# Designing a nanobody against a Listeria XRE-family regulator

Target, an XRE family transcriptional regulator from Listeria (possibly one domain of it): MYVDINGLKKKISEKNKSINNVADYLGIDRSTFYRKLQNGGLTFTIREVHKIVDGIPLSKKEATEIFLCKKSLKCDKQKLVKN

Starting nanobody (VHH), the first template: QVQLQESGGGLVQPGGSLRLSCAASGSISSINLVGWYRQAPGKQREPVAISFSRGLNLYAEPVKGRFTISRDNAQNKVYLQMNSLKPEDTAVYYCWLATGTISDSSWGQGTQVTVSS

Folding the sequences together gives this model.
């Protein structure tokens, strides 16, 4: 399971939220939230994933794009620029 | 330590249906995330459907509207109803569950689904 971290960050910004707002909603401190983002979202608890979908909020389409992300050029943006 | 065993795969004609089952050897009532992945020959394993607790179900775009994931926590089972099957659905289908974080997961051994005329 791969998480589109850049897509998640983009949606947070589009919904006029901050990292602090989301971290508070999750019940974790800002540094912990940053570390989970840096680890590719793999250390998010399942409860945290539910809260992210509900709290930003994410539509079903947006949640699908973020949490059902294949390991592909879309989820690994560094590989999109290589030829 | 949950063990997963898939069943219900087989050969089916295009337009047909199959229902996959996944039996868990331990309780899944505390598990908040279950799903199905598939792997076609020469391709990477990809997500098909994921069921979050409280009824949120997500589907990969190629299967949306055709596949339905469900779970029975009392029987420790997860299901995938596959309708309107196409040759491109041919793959080994794996049951998957996560117990704490996204990375704390278990996989079944897989069941083959073949769609051809």
């Amino acid at each position: 399971m791969y998480v589109d971290i850049n897509g998640l960050k983009k949606k947070i910004s589009e919904k006029n939220k901050s990292i602090n707002n989301v971290a508070d909603y999750l019940g974790i401190d800002r540094s912990t939230f940053y570390r989970k983002l840096q680890n590719g979202g793999l250390t998010f608890t399942i409860r945290e994933v539910h809260k992210i979908v509900d709290g930003i909020p994410l539509s079903k389409k947006e949640a699908t794009e973020i949490f059902l992300c294949k390991k592909s050029l879309k989820c690994d943006k560094q590989k999109l620029v290589k030829n | 330590q949950v063990q997963l065993q898939e069943s219900g795969g087989g050969l089916v004609q295009p337009g047909g249906s199959l229902r996959l089952s996944c039996a868990a050897s331990g309780s899944i009532s505390s598990i908040n995330l279950v799903g199905w992945y598939r792997q076609a020959p020469g391709k990477q394993r990809e997500p098909v459907a994921i069921s979050f607790s409280r009824g949120l179900n997500l589907y990969a775009e190629p299967v949306k509207g055709r596949f339905t994931i469900s779970r029975d926590n009392a029987q420790n089972k997860v299901y995938l109803q596959m309708n309107s099957l196409k040759p491109e659905d041919t793959a080994v289908y794996y049951c998957w569950l996560a117990t704490g974080t996204i990375s704390d997961s278990s996989w079944g051994q897989g069941t083959q689904v073949t769609v051809s005329s």

The binding effects reported here are all predictions, and the structures are computed models; nothing was measured. Residues are numbered sequentially along each chain, not by an antibody scheme.

The target belongs to a family of helix-turn-helix DNA-binding proteins. The site combines helical residues (Ile46, Val49, His50, Val53, Lys60, Ala63, Thr64 and Phe67) with loop residues, chiefly Met1, Leu42 to Thr45, and Leu68 to Lys71. It is largely greasy, with lysines around it.

In the starting model, all three CDRs of the nanobody met this surface. Leu33 in CDR1 lay against target Ile46 and Met1. In CDR2, Phe52 covered Val49 and His50, Leu56 reached Val53 and Lys60, and Leu58 sat on Ala63 and Leu68. In CDR3, Trp96 covered Met1, while the stretch from Gly100 to Ser103 paired backbone to backbone with the target loop. Framework Glu46 formed a salt bridge with Lys70.

## 1. L58D/I102S

This variant joined two substitutions, Leu58 to Asp in CDR2 and Ile102 to Ser in CDR3. Together they were predicted to be severely harmful, so the template was kept. Leu58 had rested on target Ala63 and Leu68, and Ile102 had filled a greasy pocket formed by Met1, Leu42 and Val49. The model gave no dependable placement for either new side chain. A charged and a small polar residue probably suit such surroundings poorly, but the pair cannot show which did more damage.

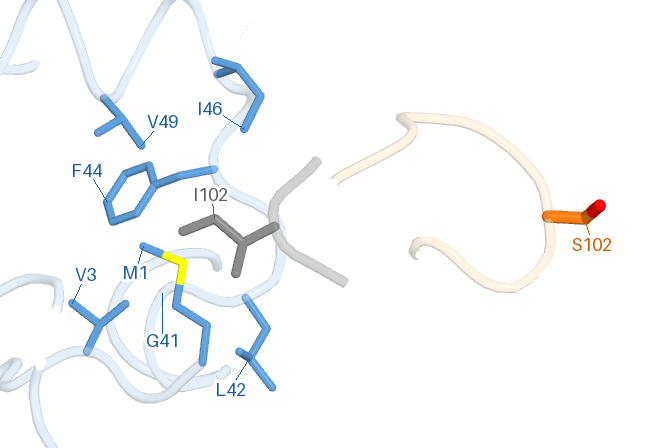
Close-up of I102S laid onto the earlier design's pose, with the old side chain in gray, the new one in orange, and target residues including Met1, Leu42, Phe44 and Val49 in blue. Throughout, dashed lines are the polar contacts of just the one model drawn; the text goes by what most predictions agree on, which may be fewer bonds.

## 2. Y59W

Here Tyr59, at the end of CDR2, became Trp. The substitution was predicted to weaken binding greatly, and the template stayed unchanged. Tyr59 had only grazed target Thr64 and Leu68, and the new ring could not be placed with confidence. Tryptophan is bulkier, which may have been a problem at this edge, but such slight contacts do not explain so large an effect.

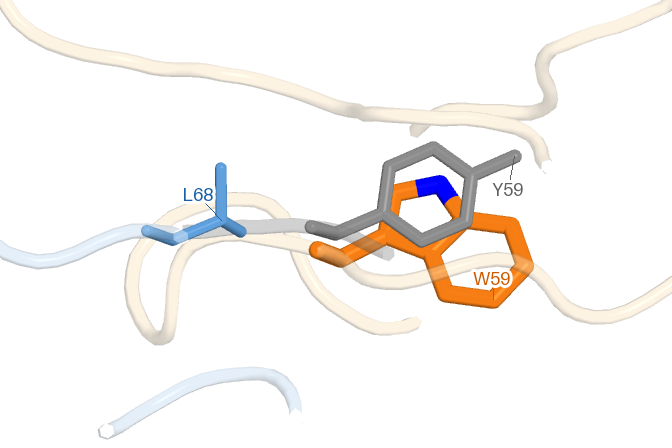
Close-up of Y59W beside target Leu68.

## 3. I102M

In this variant Ile102 was replaced by Met, another hydrophobic residue. The prediction was again strongly harmful, and the template was retained. The isoleucine had touched target Met1, Leu42 and Val49 while its backbone paired with Leu42 and Phe44. No reliable position emerged for the methionine. Its longer, unbranched chain may fill the pocket less well than isoleucine, which would mean that greasiness alone is not enough here.

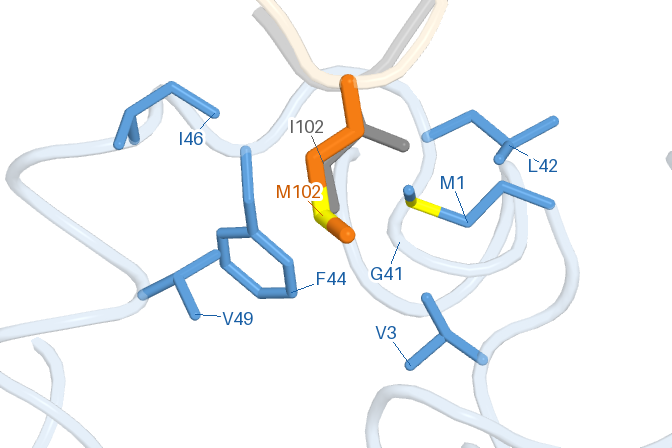
Close-up of I102M with target residues including Met1, Leu42, Phe44 and Val49.

## 4. I102L

The same CDR3 position next received Leu. This substitution was predicted to be harmless, with binding about equal to the template's, and it was not carried forward. Leu102 kept the contacts with target Met1, Leu42 and Val49, as well as the backbone pairing with Leu42 and Phe44. Elsewhere, the nanobody's Leu33 lost its touch on Met1. Leucine is as large as isoleucine and also branched, which probably let it fill the pocket in much the same way.

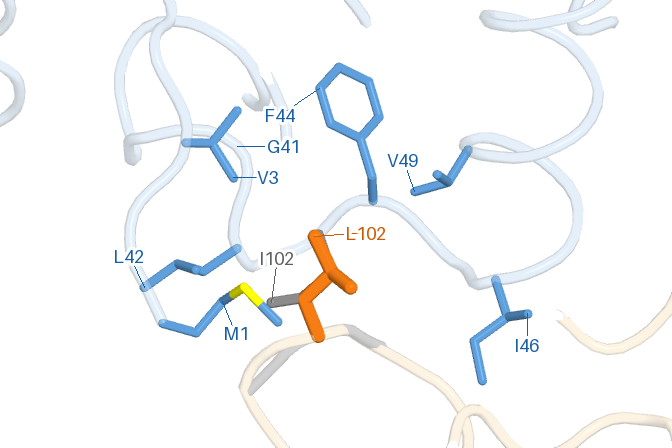
Close-up of I102L with target residues including Met1, Leu42, Phe44 and Val49.

## 5. Y59P

Tyr59 was now changed to Pro. The variant was predicted to be harmful, though less drastically than Y59W, and the template did not change. The tyrosine's light touch on target Thr64 and Leu68 gave way to a proline with no trustworthy placement. Proline removes the aromatic ring and stiffens the backbone, and either could matter; the contacts do not say which.

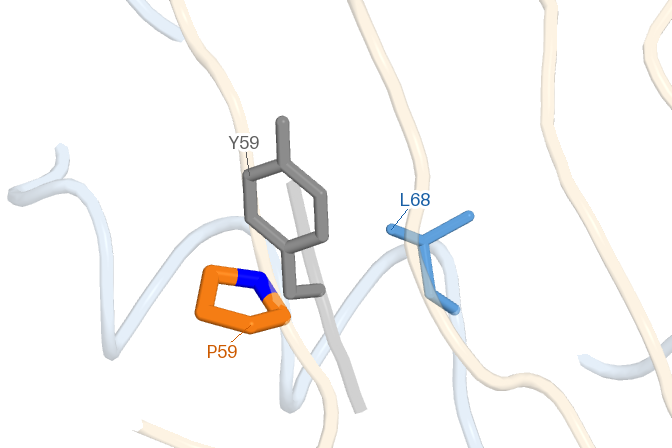
Close-up of Y59P beside target Leu68.

## 6. G100Y

This substitution put Tyr in place of Gly100 in CDR3. It was predicted to strengthen binding greatly, and the variant became the new template. Gly100 had met the target only through backbone pairing with Ile46. Tyr100 kept that pairing and laid its side chain against Thr45. Nearby, Ala98 gained contact with Ile46, Phe52 with Val53, and Leu58 with Lys60, while Leu33 and Ile50 drew away from Met1 and Glu46 packed less closely on Lys70. The likeliest reason for the gain is that an aromatic side chain now covered surface that glycine had left bare.

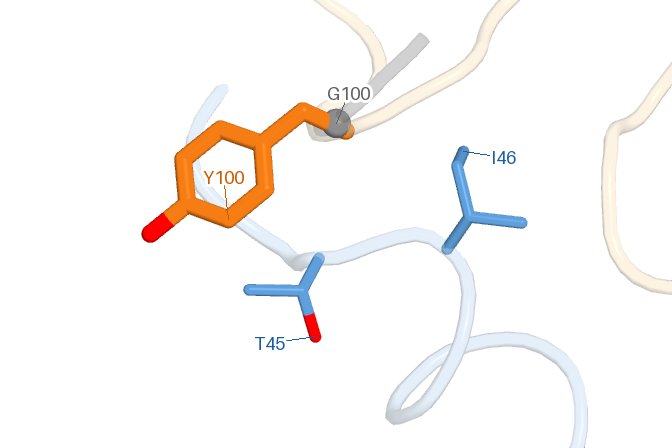
Close-up of G100Y with target Thr45 and Ile46.

## 7. L33I/L58D

Two substitutions came together here: Leu33 to Ile in CDR1 and Leu58 to Asp in CDR2. The combination was predicted to be severely harmful, and the G100Y template was kept. Ile33 still touched target Ile46. Asp58 remained near Lys60 and gained a hydrogen bond to Thr64, but gave up leucine's contacts with Ala63 and Leu68. Those new polar interactions evidently did not rescue the variant, perhaps because a charge sat where a greasy side chain had been. The two effects cannot be separated.

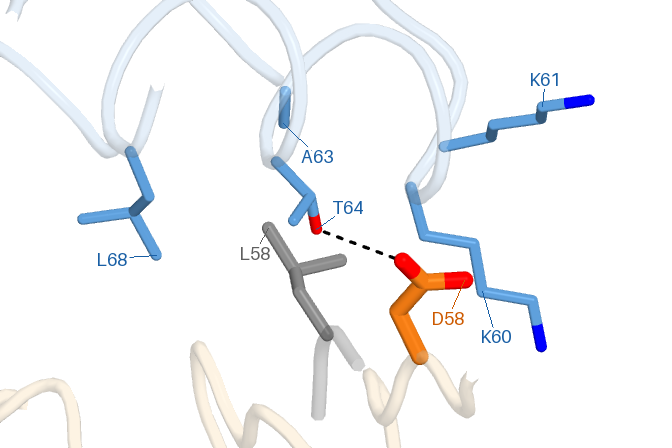
Close-up of L58D with target Lys60, Lys61, Ala63, Thr64 and Leu68.

## 8. I102T

Ile102 was exchanged for Thr. Binding was predicted to weaken greatly, so the template stood. The isoleucine still occupied the pocket of target Met1, Leu42 and Val49, with backbone pairing to Phe44; the threonine could not be placed confidently. Threonine is branched close to the backbone, as isoleucine is, but it is smaller and carries a hydroxyl. The likely penalty is for polarity and lost greasy bulk.

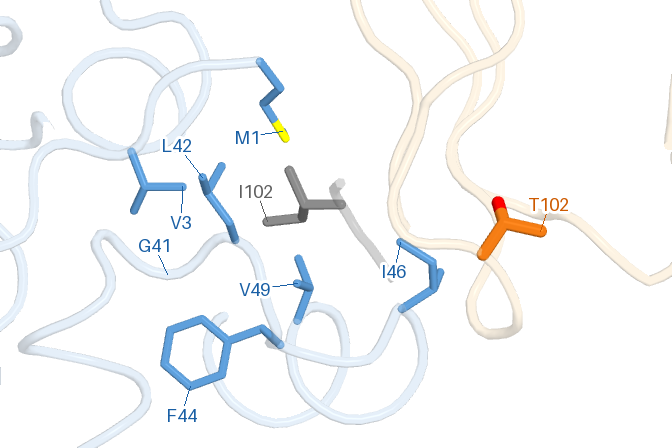
Close-up of I102T laid onto the earlier design's pose, with target residues including Met1, Leu42, Phe44 and Val49.

## 9. L33I

This variant carried the Leu33 to Ile substitution alone. It was predicted to be highly harmful even without a change at Leu58, and the template was retained. Ile33 kept its contact with target Ile46, while Phe52 lost Val53 and Leu58 picked up Thr64. The two side chains are equally greasy and differ only in shape, so the position may be sensitive to where the branch falls. The small shift in contacts does not account for the size of the effect.

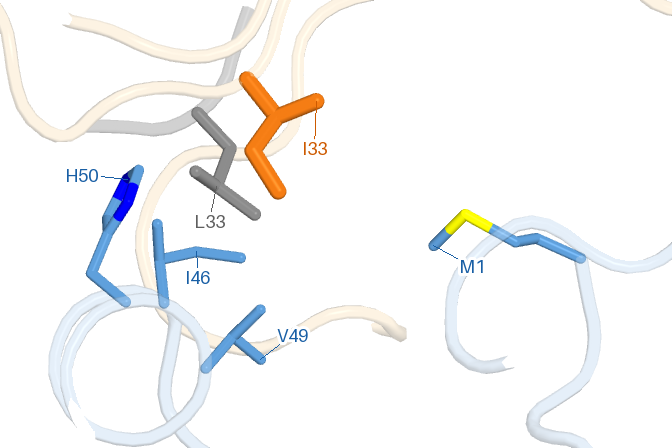
Close-up of L33I with target Met1, Ile46, Val49 and His50.

## 10. F52S/L56V

Two CDR2 residues changed at once, Phe52 to Ser and Leu56 to Val. The pair was predicted to be severely harmful, leaving the template in place. Phe52 had covered target Val49 and Val53, and Leu56 had lain along Lys60. Neither replacement had a dependable position. Both are smaller, and serine is also polar, so greasy cover was probably lost, but the two contributions remain tangled.

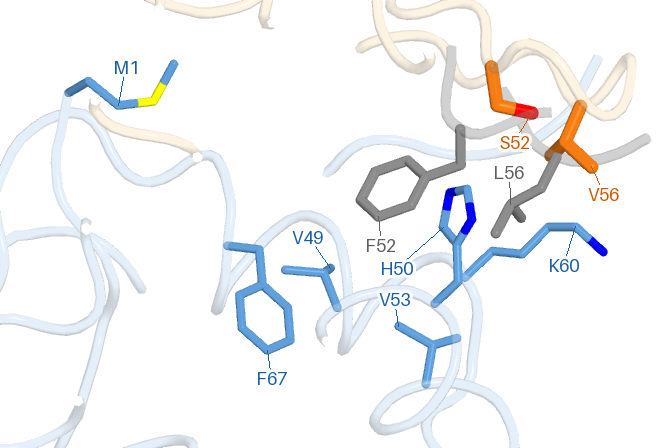
Close-up of F52S and L56V with target residues Met1, Val49, His50, Val53, Lys60 and Phe67.

## 11. Y59T

Tyr59 was replaced by Thr. The result was predicted to be strongly harmful, and the template did not move. Threonine grazed target Thr64 and Leu68 just as tyrosine had, so the contacts offer no explanation. What tyrosine contributes here may lie outside its direct contacts with the target.

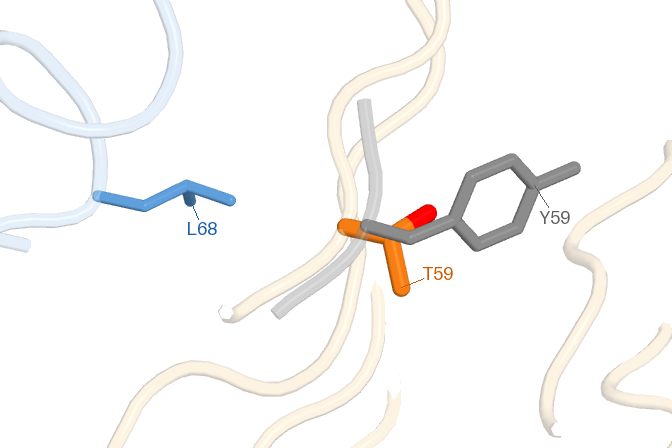
Close-up of Y59T beside target Leu68.

## 12. I31L

In CDR1, Ile31 became Leu. The substitution was predicted to be helpful, and this variant became the template, now carrying G100Y and I31L. Ile31 had lightly brushed target Ile46, Arg47 and His50. With leucine there, the residue's backbone formed a hydrogen bond to His50, and Glu46 regained its packing on Lys70. The new hydrogen bond may explain part of the gain, although it comes from the backbone and not from leucine's side chain.

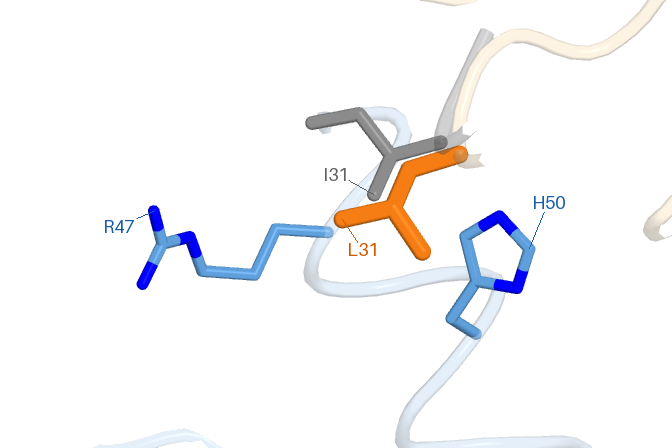
Close-up of I31L with target Arg47 and His50.

## 13. W96Y

Trp96 in CDR3 was changed to Tyr. Binding was predicted to suffer badly, and the template was kept. Both residues lay against target Met1, so the contacts alone do not reveal the cause. Tyrosine offers a smaller and more polar aromatic surface, which may cover the methionine less well.

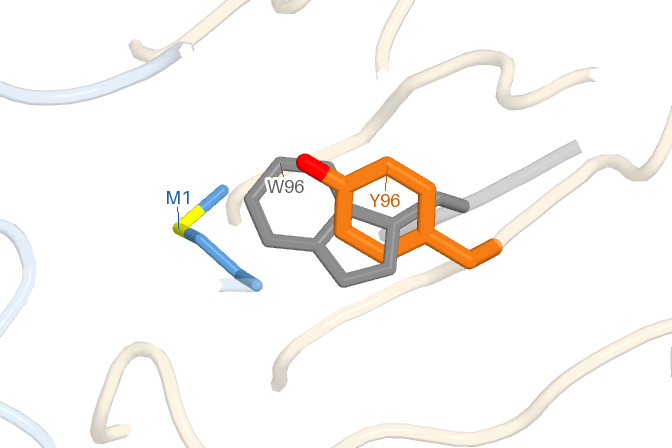
Close-up of W96Y with target Met1.

## 14. L31M/L56F

This variant combined Leu31 to Met in CDR1 with Leu56 to Phe in CDR2. Together they were predicted to be helpful, and both were carried into the new template. Met31 kept the backbone hydrogen bond to target His50 and added side-chain contact with it. Phe56 extended leucine's contact with Lys60 to include Val53 and Ala63. Larger greasy cover is a reasonable explanation, but the credit cannot be divided between the two.

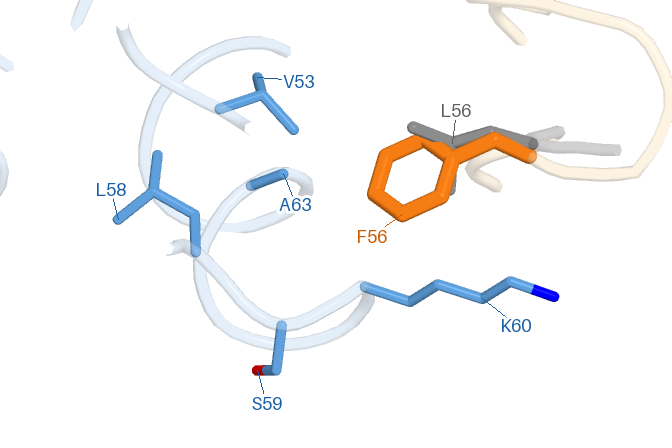
Close-up of L56F with target Val53, Leu58, Ser59, Lys60 and Ala63.

## 15. Y100G

Tyr100 was returned to Gly. The reversal was predicted to be harmful, by a smaller margin than G100Y had helped, and the template kept its tyrosine. Both residues paired with target Ile46 through the backbone. By this stage the tyrosine no longer showed its earlier contact with Thr45, so the contacts do not explain the loss. The prediction still favored the aromatic side chain in this new context.

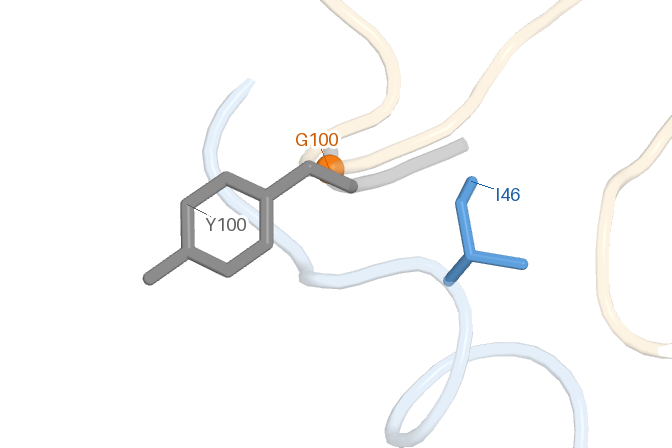
Close-up of Y100G with target Ile46.

## 16. Y59H/I102V

Tyr59 became His while Ile102 became Val. The pair was predicted to be harmless, roughly matching the template, and was not adopted. His59 grazed target Thr64 and Leu68 as tyrosine had. Val102 held on to Met1, Leu42 and the backbone pairing with Phe44, but lost Val49. Valine is a little smaller yet still branched and greasy, which may be why it was tolerated. A gain at one position could also be hiding a loss at the other.

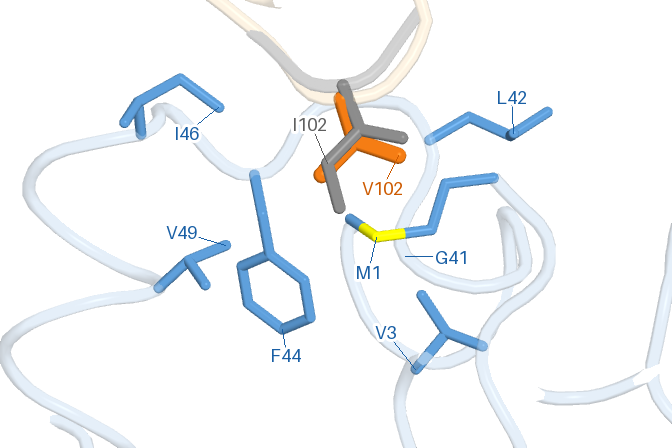
Close-up of I102V with target residues including Met1, Leu42, Phe44 and Val49.

## The final design

The overall best was the template set by L31M/L56F. It differs from the starting nanobody by I31M, L56F and G100Y, and was predicted to bind far more strongly.

Final nanobody: QVQLQESGGGLVQPGGSLRLSCAASGSISSMNLVGWYRQAPGKQREPVAISFSRGFNLYAEPVKGRFTISRDNAQNKVYLQMNSLKPEDTAVYYCWLATYTISDSSWGQGTQVTVSS

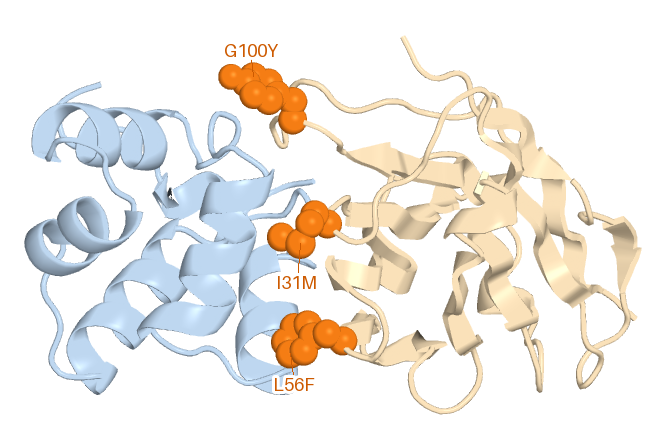
The whole final complex, with the target in pale blue, the nanobody in pale orange, and side chains that differ from the start as orange spheres.

## What this target wants from a binder

The predictions favor a greasy, well-shaped nanobody surface. Position 102 carries much of it: beside target Met1, Leu42 and Val49, isoleucine and leucine served equally well and valine was tolerated in a pair, whereas methionine and threonine were predicted to be costly, as was serine alongside L58D. Position 33 favors leucine over isoleucine against Ile46, and position 96 favors tryptophan over tyrosine against Met1.

Across Val49, Val53, Lys60 and Ala63, large hydrophobic side chains at positions 52 and 56 look best, though both were tested only in pairs. Aspartate at 58 is best avoided, with the caution that it never appeared alone. Tyrosine at 100 was favored over glycine both times they were compared. At position 31, leucine improved on isoleucine, and methionine came in with a helpful pair.

Tyr59 is best left alone: tryptophan, proline and threonine were all predicted to be harmful, and histidine passed only alongside I102V. Its slight contacts would not have revealed this, a reminder that a residue's visible contacts can understate its importance.